Target, the RBP protein from Aspergillus: MAAAAAAMTPPPPTEILHLDTATGYRWILSEAERAHIASLLKTETDAITIRGNIMTQERRVCTHCGKHSGLDDLVHNALALGIHSDDFMLDVLQHGPKNTSPPHNLLCSNCGEQHEGTFMWIPALPW

Starting antibody Fv: VH: QVQLVQSGAEVKKPGASVKVSCKASGYTFTDDVINWMRQAPGQGLEWMGWIVTLFGYPTYADKFQGRVTFTLDTSISTAYMELSRLRSDDTAVYYCARNGSYEHWWIIQYWGQGTLVTVSS VL: DVVMTQSPLSLPVTLGQPASISCRSSQSLLDGDGKNLLHWYLQKPGQSPQLLIYLGSNRESGVPDRFSGSGSGTDFTLKISRVEAEDVGVYYCMQDDELPYTFGQGTKLEIK

Computed backbone of the complex, before any changes:
């Protein structure tokens, strides 16, 4: 039911950034991602003001349920693992991250399956 | 075992440029952030900015924006800082420093030995 | 910019006696996770700075337990319970909550 519907969704927007030694990918926040994040943080969609976030990986499609990876998966993972508070996550979604993340895994927020590769986002980039 | 080795001391005239190298060993160079700091004689430490080694993407403190350039040569695990239009008040020891791993991965932990740059007319 | 203010700037101490260094920030360094983005460094004579205390109160590996950090928000303290000769140098607090990262002026610890 929900898994089949996720597989039919168009891919969310991504900006390709040709950086000095690698390609970066700005995952531009979609309306679906914004709504999901607002639900996760129990806040209004207009409180989530960043344009997107730069990742070391392009977006993935979950091999199990077909969901496109997004910033909503990052928020879900942080909350589910107890890594960050709602207040911390909301600040990041308003002002951007202050620090580079360590390389980490990303789990699909719909089904829990791990995406291929390692993921890292970087701070202090032009929005 | 992490080690950052910097290039030797430099003497420059006002208006010149200087390029300081920072060679990394004992870890995977593309997993971190190289910070640059300086310390004027008898004074404290000043953060100049960083470069994300995976991307070669720099962030500069506003004070240095337009005069400083951070670059990398990943084939020899080396970061560079170039400061242009030097003034006498740019006389300082320049440090490269790397963040830690995992538990405190963005906290500046490992420092090079420093490079004295003297700017005199 | 976040201004970091250390006190005292000069700290002569008798060997074996305690020492205390204060650091105050112009704004709270407490993040949304309750972590203080404040660190302490020691620069021994002729050496590069070395990390002593991170996130307000955590000792870095290899740092003796006579060093302790405390405080939260805007007011932080580094304490040395019994000063040894190897503790001589300049101590800096540093914040990484806001760009640009900023350091305190330094506290020079000397043996009387």

Binder residues carry H: or L: for the heavy or light chain, and target residues have no prefix. Numbering runs sequentially along each chain rather than by an antibody scheme.

The site is mostly loops. At the start, CDR-H2 covers a largely nonpolar patch including L19, A22, I122 and L125. CDR-H3 and CDR-L3 share the loop from K98 to P102, while CDR-L1 meets H84, S85 and the helical residue F88. All structures and changes in binding here come from prediction, not measurement.

## Variant 1: H:Y57E

What happens when H:Y57E puts an acid in place of a CDR-H2 tyrosine?

Result: The variant is predicted to bind worse than the start. The tyrosine rests against L19 and L125, which probably make poor neighbors for a charge. The glutamate cannot be placed reliably, so its contacts are unknown.

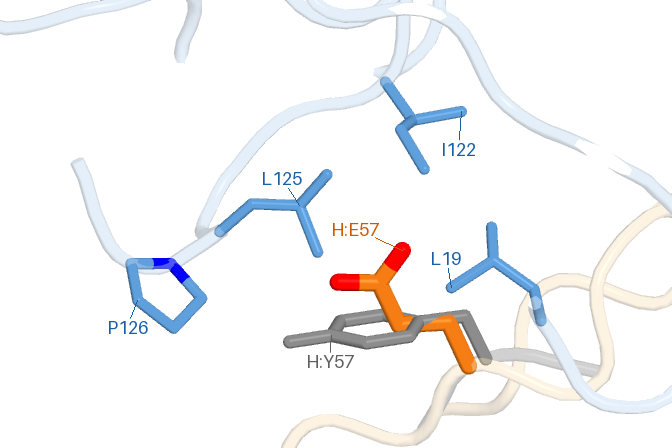
H:Y57E overlaid on the earlier pose, with the old side chain gray, the new one orange, and target residues L19, I122, L125 and P126 blue. Only one of the repeated predictions is pictured each time, with dashes for its possible hydrogen bonds; a bond that most other predictions lack is treated as absent in the text.

## Variant 2: H:F55S

How does the small, polar serine of H:F55S fare in the same loop?

Result: Predicted binding is worse. The phenylalanine touches L19, A22, G24, T56 and I122, and its backbone hydrogen-bonds to that of D20. No dependable pose emerges with serine, which likely offers this patch too little nonpolar surface.

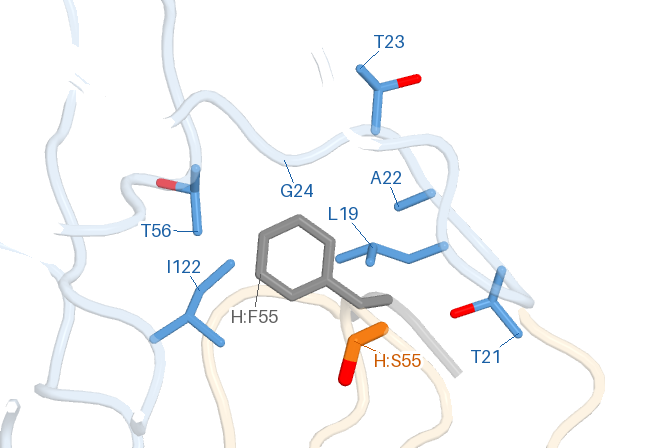
H:F55S with L19, A22, G24, T56 and I122.

## Variant 3: L:E98Q

L:E98Q removes a CDR-L3 charge while keeping the side chain's size. What follows?

Result: This swap is predicted to bind worse. The glutamate only grazes the target's K98, and the glutamine's placement is uncertain. Opposite charges attract without close contact, so losing that attraction may be the cost.

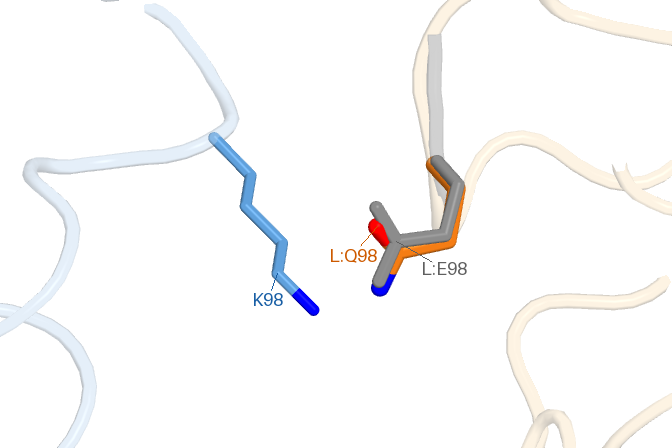
L:E98Q overlaid on the earlier pose beside the target's K98.

## Variant 4: H:W106L

What is the effect of trading a CDR-H3 tryptophan for leucine in H:W106L?

Result: The design is expected to bind worse. The tryptophan lies against N99, and its broad ring may cover this loop in a way leucine cannot. There is no trustworthy pose of the variant to check that idea.

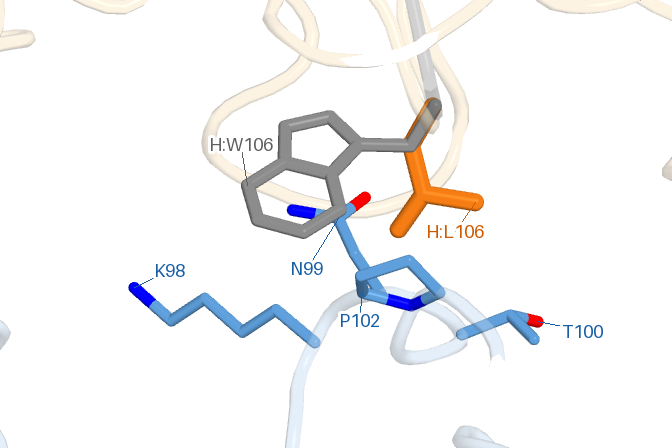
H:W106L overlaid on the earlier pose with K98, N99, T100 and P102.

## Variant 5: H:W105Y

Next door, H:W105Y exchanges one aromatic residue for another. How does it compare?

Result: With tyrosine, the Fv is predicted to bind worse. The tryptophan hydrogen-bonds to the T100 backbone and presses against S101 and P102. Tyrosine holds its hydrogen-bond donor elsewhere and may not manage both jobs, though its pose is unresolved.

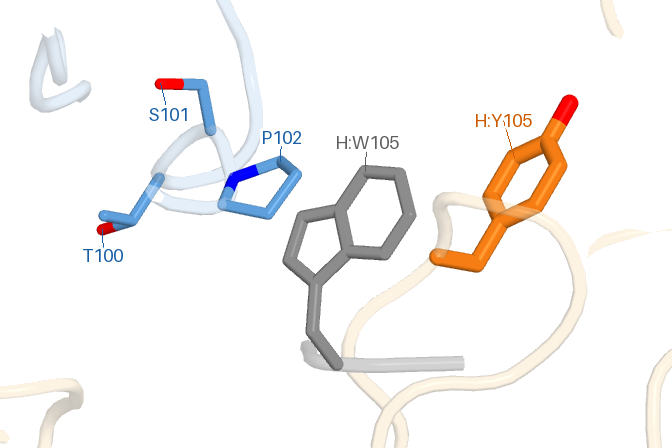
H:W105Y overlaid on the earlier pose with T100, S101 and P102.

## Variant 6: H:F55I

What does a branched aliphatic side chain do in CDR-H2, as in H:F55I?

Result: The variant is predicted to bind far better and replaces the start as the best design so far. Isoleucine keeps only T56 and I122 among the phenylalanine's partners. Elsewhere, H:Y57 leaves L125 and the L:D96 backbone gains a hydrogen bond to N99. A compact nonpolar residue may let the whole Fv seat more comfortably, even while touching less itself.

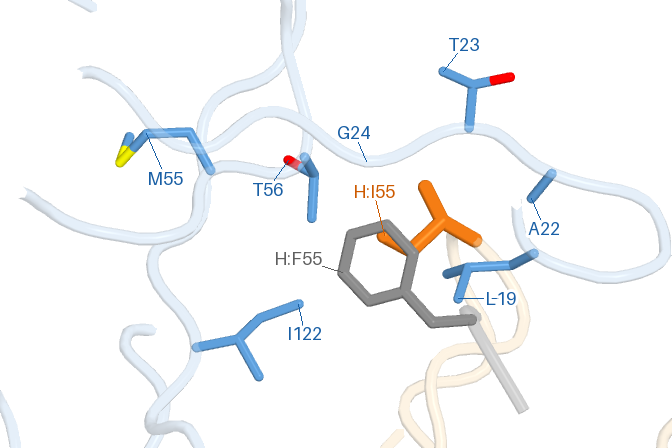
H:F55I with L19, A22, G24, T56 and I122.

## Variant 7: H:W106D

With H:F55I carried forward, how does an acid in CDR-H3, H:W106D, change things?

Result: Modelled binding gets worse. The aspartate forms a salt bridge with K98 in place of the tryptophan's packing against N99. Meanwhile H:W105 loses its T100 hydrogen bond and M120 contact, and L:D96 loses its bond to N99. Taken with the leucine variant, this suggests that the large ring helps support the surrounding interface.

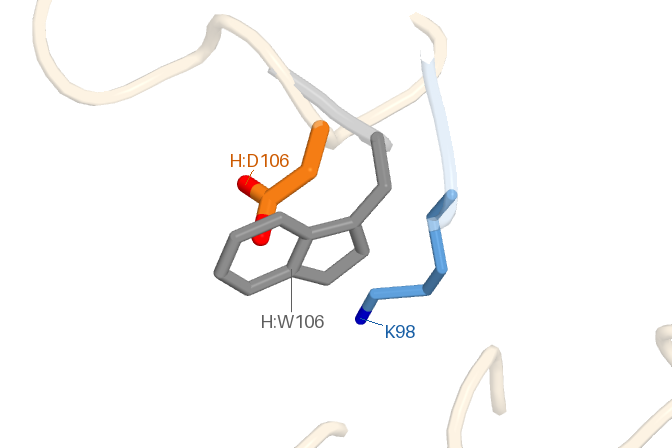
H:W106D beside K98, with the old binder overlaid on the new pose.

## Variant 8: L:D33T

In CDR-L1, what comes of replacing aspartate with threonine through L:D33T?

Result: It is predicted to bind far worse. The aspartate hydrogen-bonds to H84 and to both the side chain and backbone of S85, while nestling against H84 and F88. Threonine yields no reliable pose, and a lone hydroxyl probably cannot reproduce the carboxylate's network.

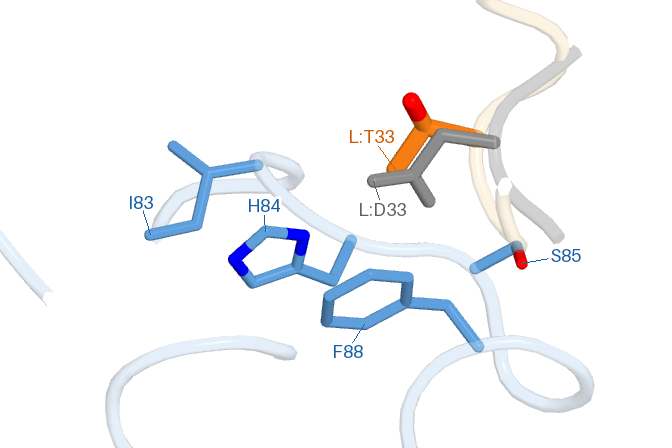
L:D33T overlaid on the earlier pose with I83, H84, S85 and F88.

## Variant 9: H:Y57R/L:D33S

H:Y57R/L:D33S puts arginine in CDR-H2 and serine in CDR-L1. How does the pair do?

Result: The prediction is far worse binding. The swaps remove a ring that now contacts L19 and I122, along with the carboxylate that holds H84 and S85. Either loss could matter, given the earlier variants at these positions. Their shares cannot be separated, and the new contacts are uncertain.

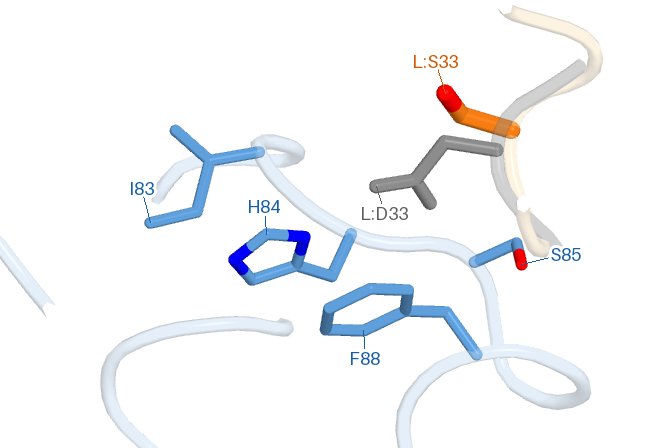
L:D33S overlaid on the earlier pose with I83, H84, S85 and F88.

## Variant 10: H:I55H

How does histidine compare with the CDR-H2 isoleucine in H:I55H?

Result: This variant is expected to bind far worse. Isoleucine sits against T56 and I122, whereas histidine cannot be positioned with confidence. As with serine, a polar side chain seems ill suited to this spot.

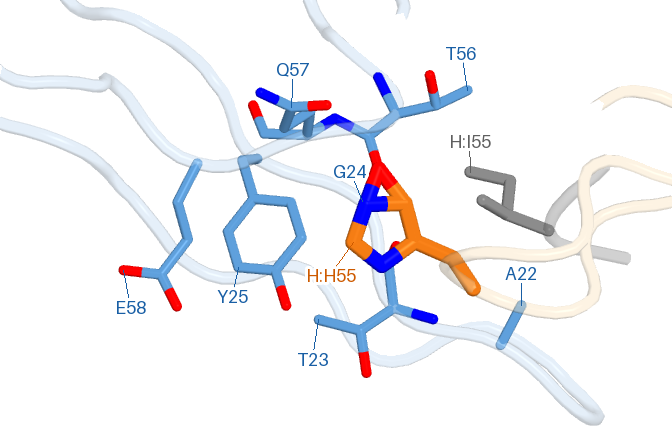
H:I55H with A22, T23, G24 and T56.

## Variant 11: H:L54F/L:Y101H

What happens when H:L54F/L:Y101H enlarges a CDR-H2 residue and shrinks a CDR-L3 ring?

Result: Together the swaps make predicted binding far worse. The leucine contacts T56, T118 and M120, of which phenylalanine keeps only T56, adding a backbone hydrogen bond to T21. Histidine loses the tyrosine's hydrogen bond to N99 and finds no lasting partner.

Nearby, H:V52 shifts from M120 to T100, H:I55 leaves T56 and H:Y57 leaves I122. New contacts, such as H:W50 with N99, apparently do not compensate, but neither swap can be blamed alone.

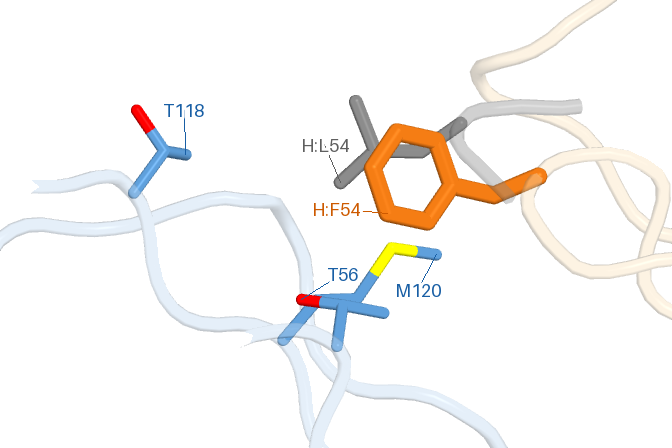
H:L54F with T56, T118 and M120.

## Variant 12: L:D96T

What does an aspartate-to-threonine swap do in CDR-L3, at L:D96T?

Result: The design is predicted to bind better, and L:D96T is carried forward with H:F55I. Both residues hydrogen-bond to N99 through their backbone, so that bond needs no carboxylate. The neighboring L:D97 gains its own backbone bond to N99, suggesting that threonine favors a loop shape that fits the target more closely.

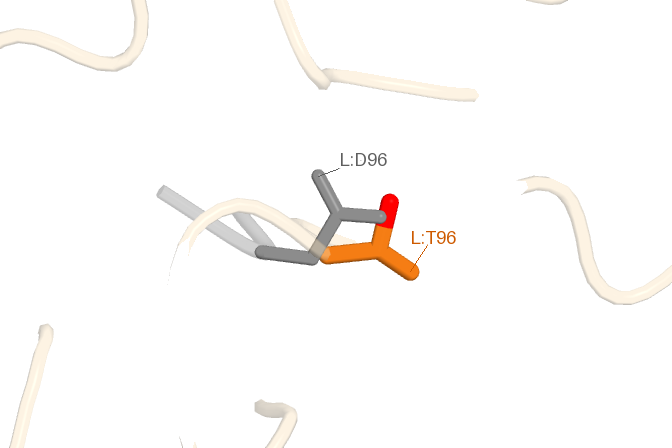
L:D96T, with no target residue near enough to draw.

## Variant 13: H:D32F/H:G56A

H:D32F/H:G56A adds a ring to CDR-H1 and a methyl group to CDR-H2. What is the outcome?

Result: Computed binding is better, and both swaps join the best design so far. Neither residue at H:32 contacts the target steadily. The glycine brushes A22, and alanine only brushes T21 and A22. Elsewhere, H:W105 gains a hydrogen bond to the T100 backbone, while L:D97 loses its bond to N99. These contacts do not clearly explain the gain or show which swap supplies it.

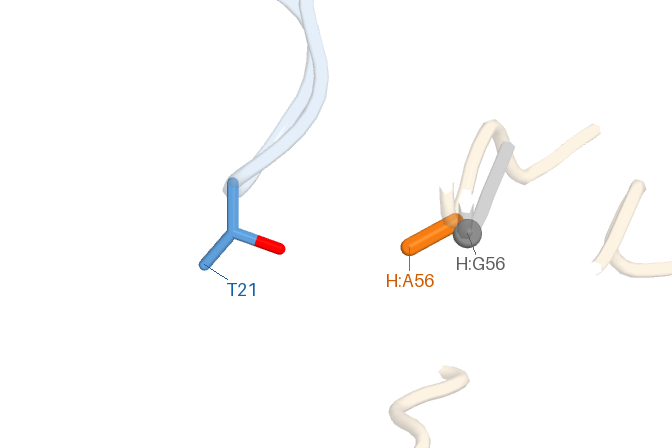
H:G56A beside T21.

## Variant 14: H:I55Y/L:E98T

How do tyrosine in CDR-H2 and threonine in CDR-L3 fare together in H:I55Y/L:E98T?

Result: The pair is predicted to bind far worse. Tyrosine keeps the isoleucine's contact with T56, but H:L54 loses T56 and H:V52 loses I122. The glutamate by now lies against the target's K98, which threonine scarcely reaches. Crowding by the ring and loss of charge attraction both fit earlier variants, though neither is isolated here.

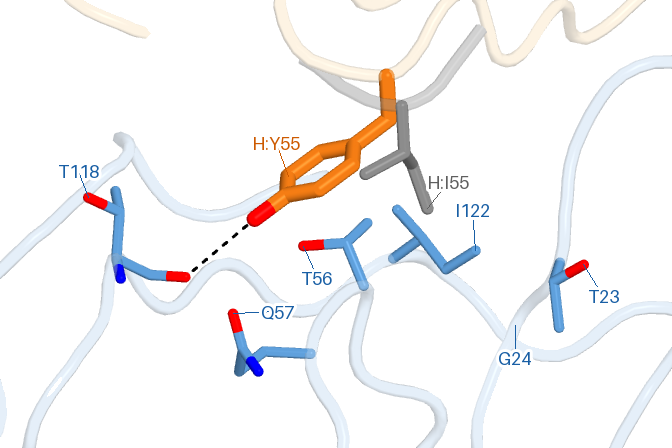
H:I55Y with T23, G24, T56, T118 and I122.

## Variant 15: L:D97G/L:L99F

Within CDR-L3, what follows when L:D97G/L:L99F removes an acid and introduces a ring?

Result: Binding is predicted to be worse. Glycine gives up the aspartate's salt bridge to K98, while phenylalanine meets P123 and L125 just as leucine does. L:Y101 stops packing against N99, although H:W50 gains that contact and H:Y57 reaches I54. The lost salt bridge is a plausible cause, but the swaps are not tested separately.

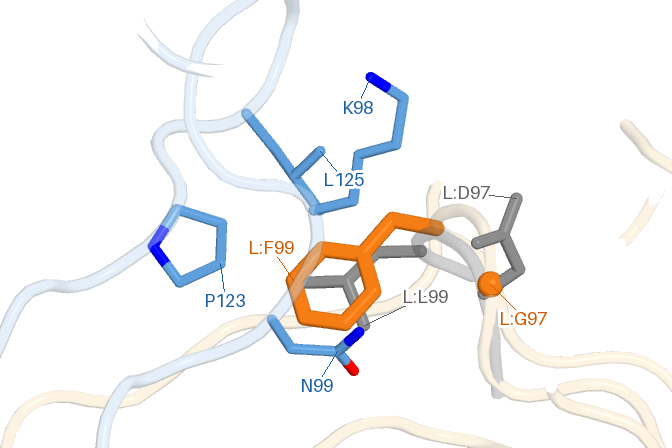
L:D97G/L:L99F with K98, N99, P123 and L125.

## The resulting design

The best design overall carries H:D32F/H:F55I/H:G56A/L:D96T. It is predicted to bind far better than the start, with a confidently modelled interface.

Its sequence: VH: QVQLVQSGAEVKKPGASVKVSCKASGYTFTDFVINWMRQAPGQGLEWMGWIVTLIAYPTYADKFQGRVTFTLDTSISTAYMELSRLRSDDTAVYYCARNGSYEHWWIIQYWGQGTLVTVSS VL: DVVMTQSPLSLPVTLGQPASISCRSSQSLLDGDGKNLLHWYLQKPGQSPQLLIYLGSNRESGVPDRFSGSGSGTDFTLKISRVEAEDVGVYYCMQTDELPYTFGQGTKLEIK

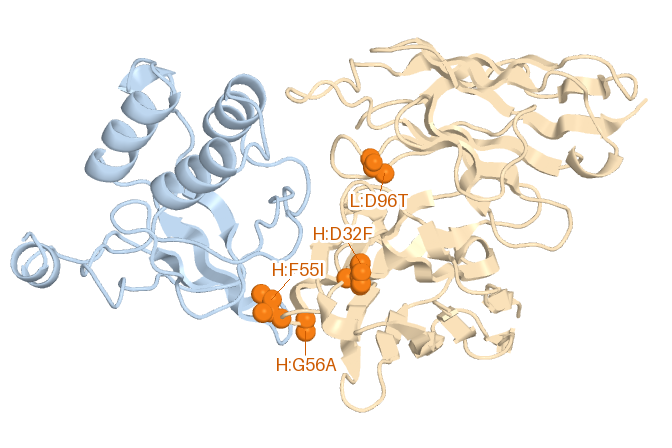
The whole final complex, with the target pale blue, the binder pale orange and side chains that differ from the start as orange spheres.

## What this target wants

Over the nonpolar patch, the predictions favor hydrophobic CDR-H2 residues of matched size. Isoleucine at H:55, against T56, does better than the aromatic or polar alternatives tried. H:L54 covers T56, T118 and M120, while H:Y57 covers L19, A22, G24 and I122 and is best left uncharged.

Along the K98 to P103 loop, they favor tryptophan at both H:105 and H:106, combining broad packing with hydrogen bonds to the target's backbone. They also favor acids at L:97 and L:98 beside K98, with L:T96 and L:Y101 bonding to N99. At H84 and S85, the preference is for aspartate at L:33. H:F32 and H:A56 are supported only as a pair, and the evidence for H:54, L:97 and L:101 also comes from paired swaps.

The predictions argue against replacing the L:33 carboxylate with a hydroxyl, neutralizing the acids at L:97 and L:98, putting a ring or polar group at H:55, or giving up either CDR-H3 tryptophan, even for a new salt bridge.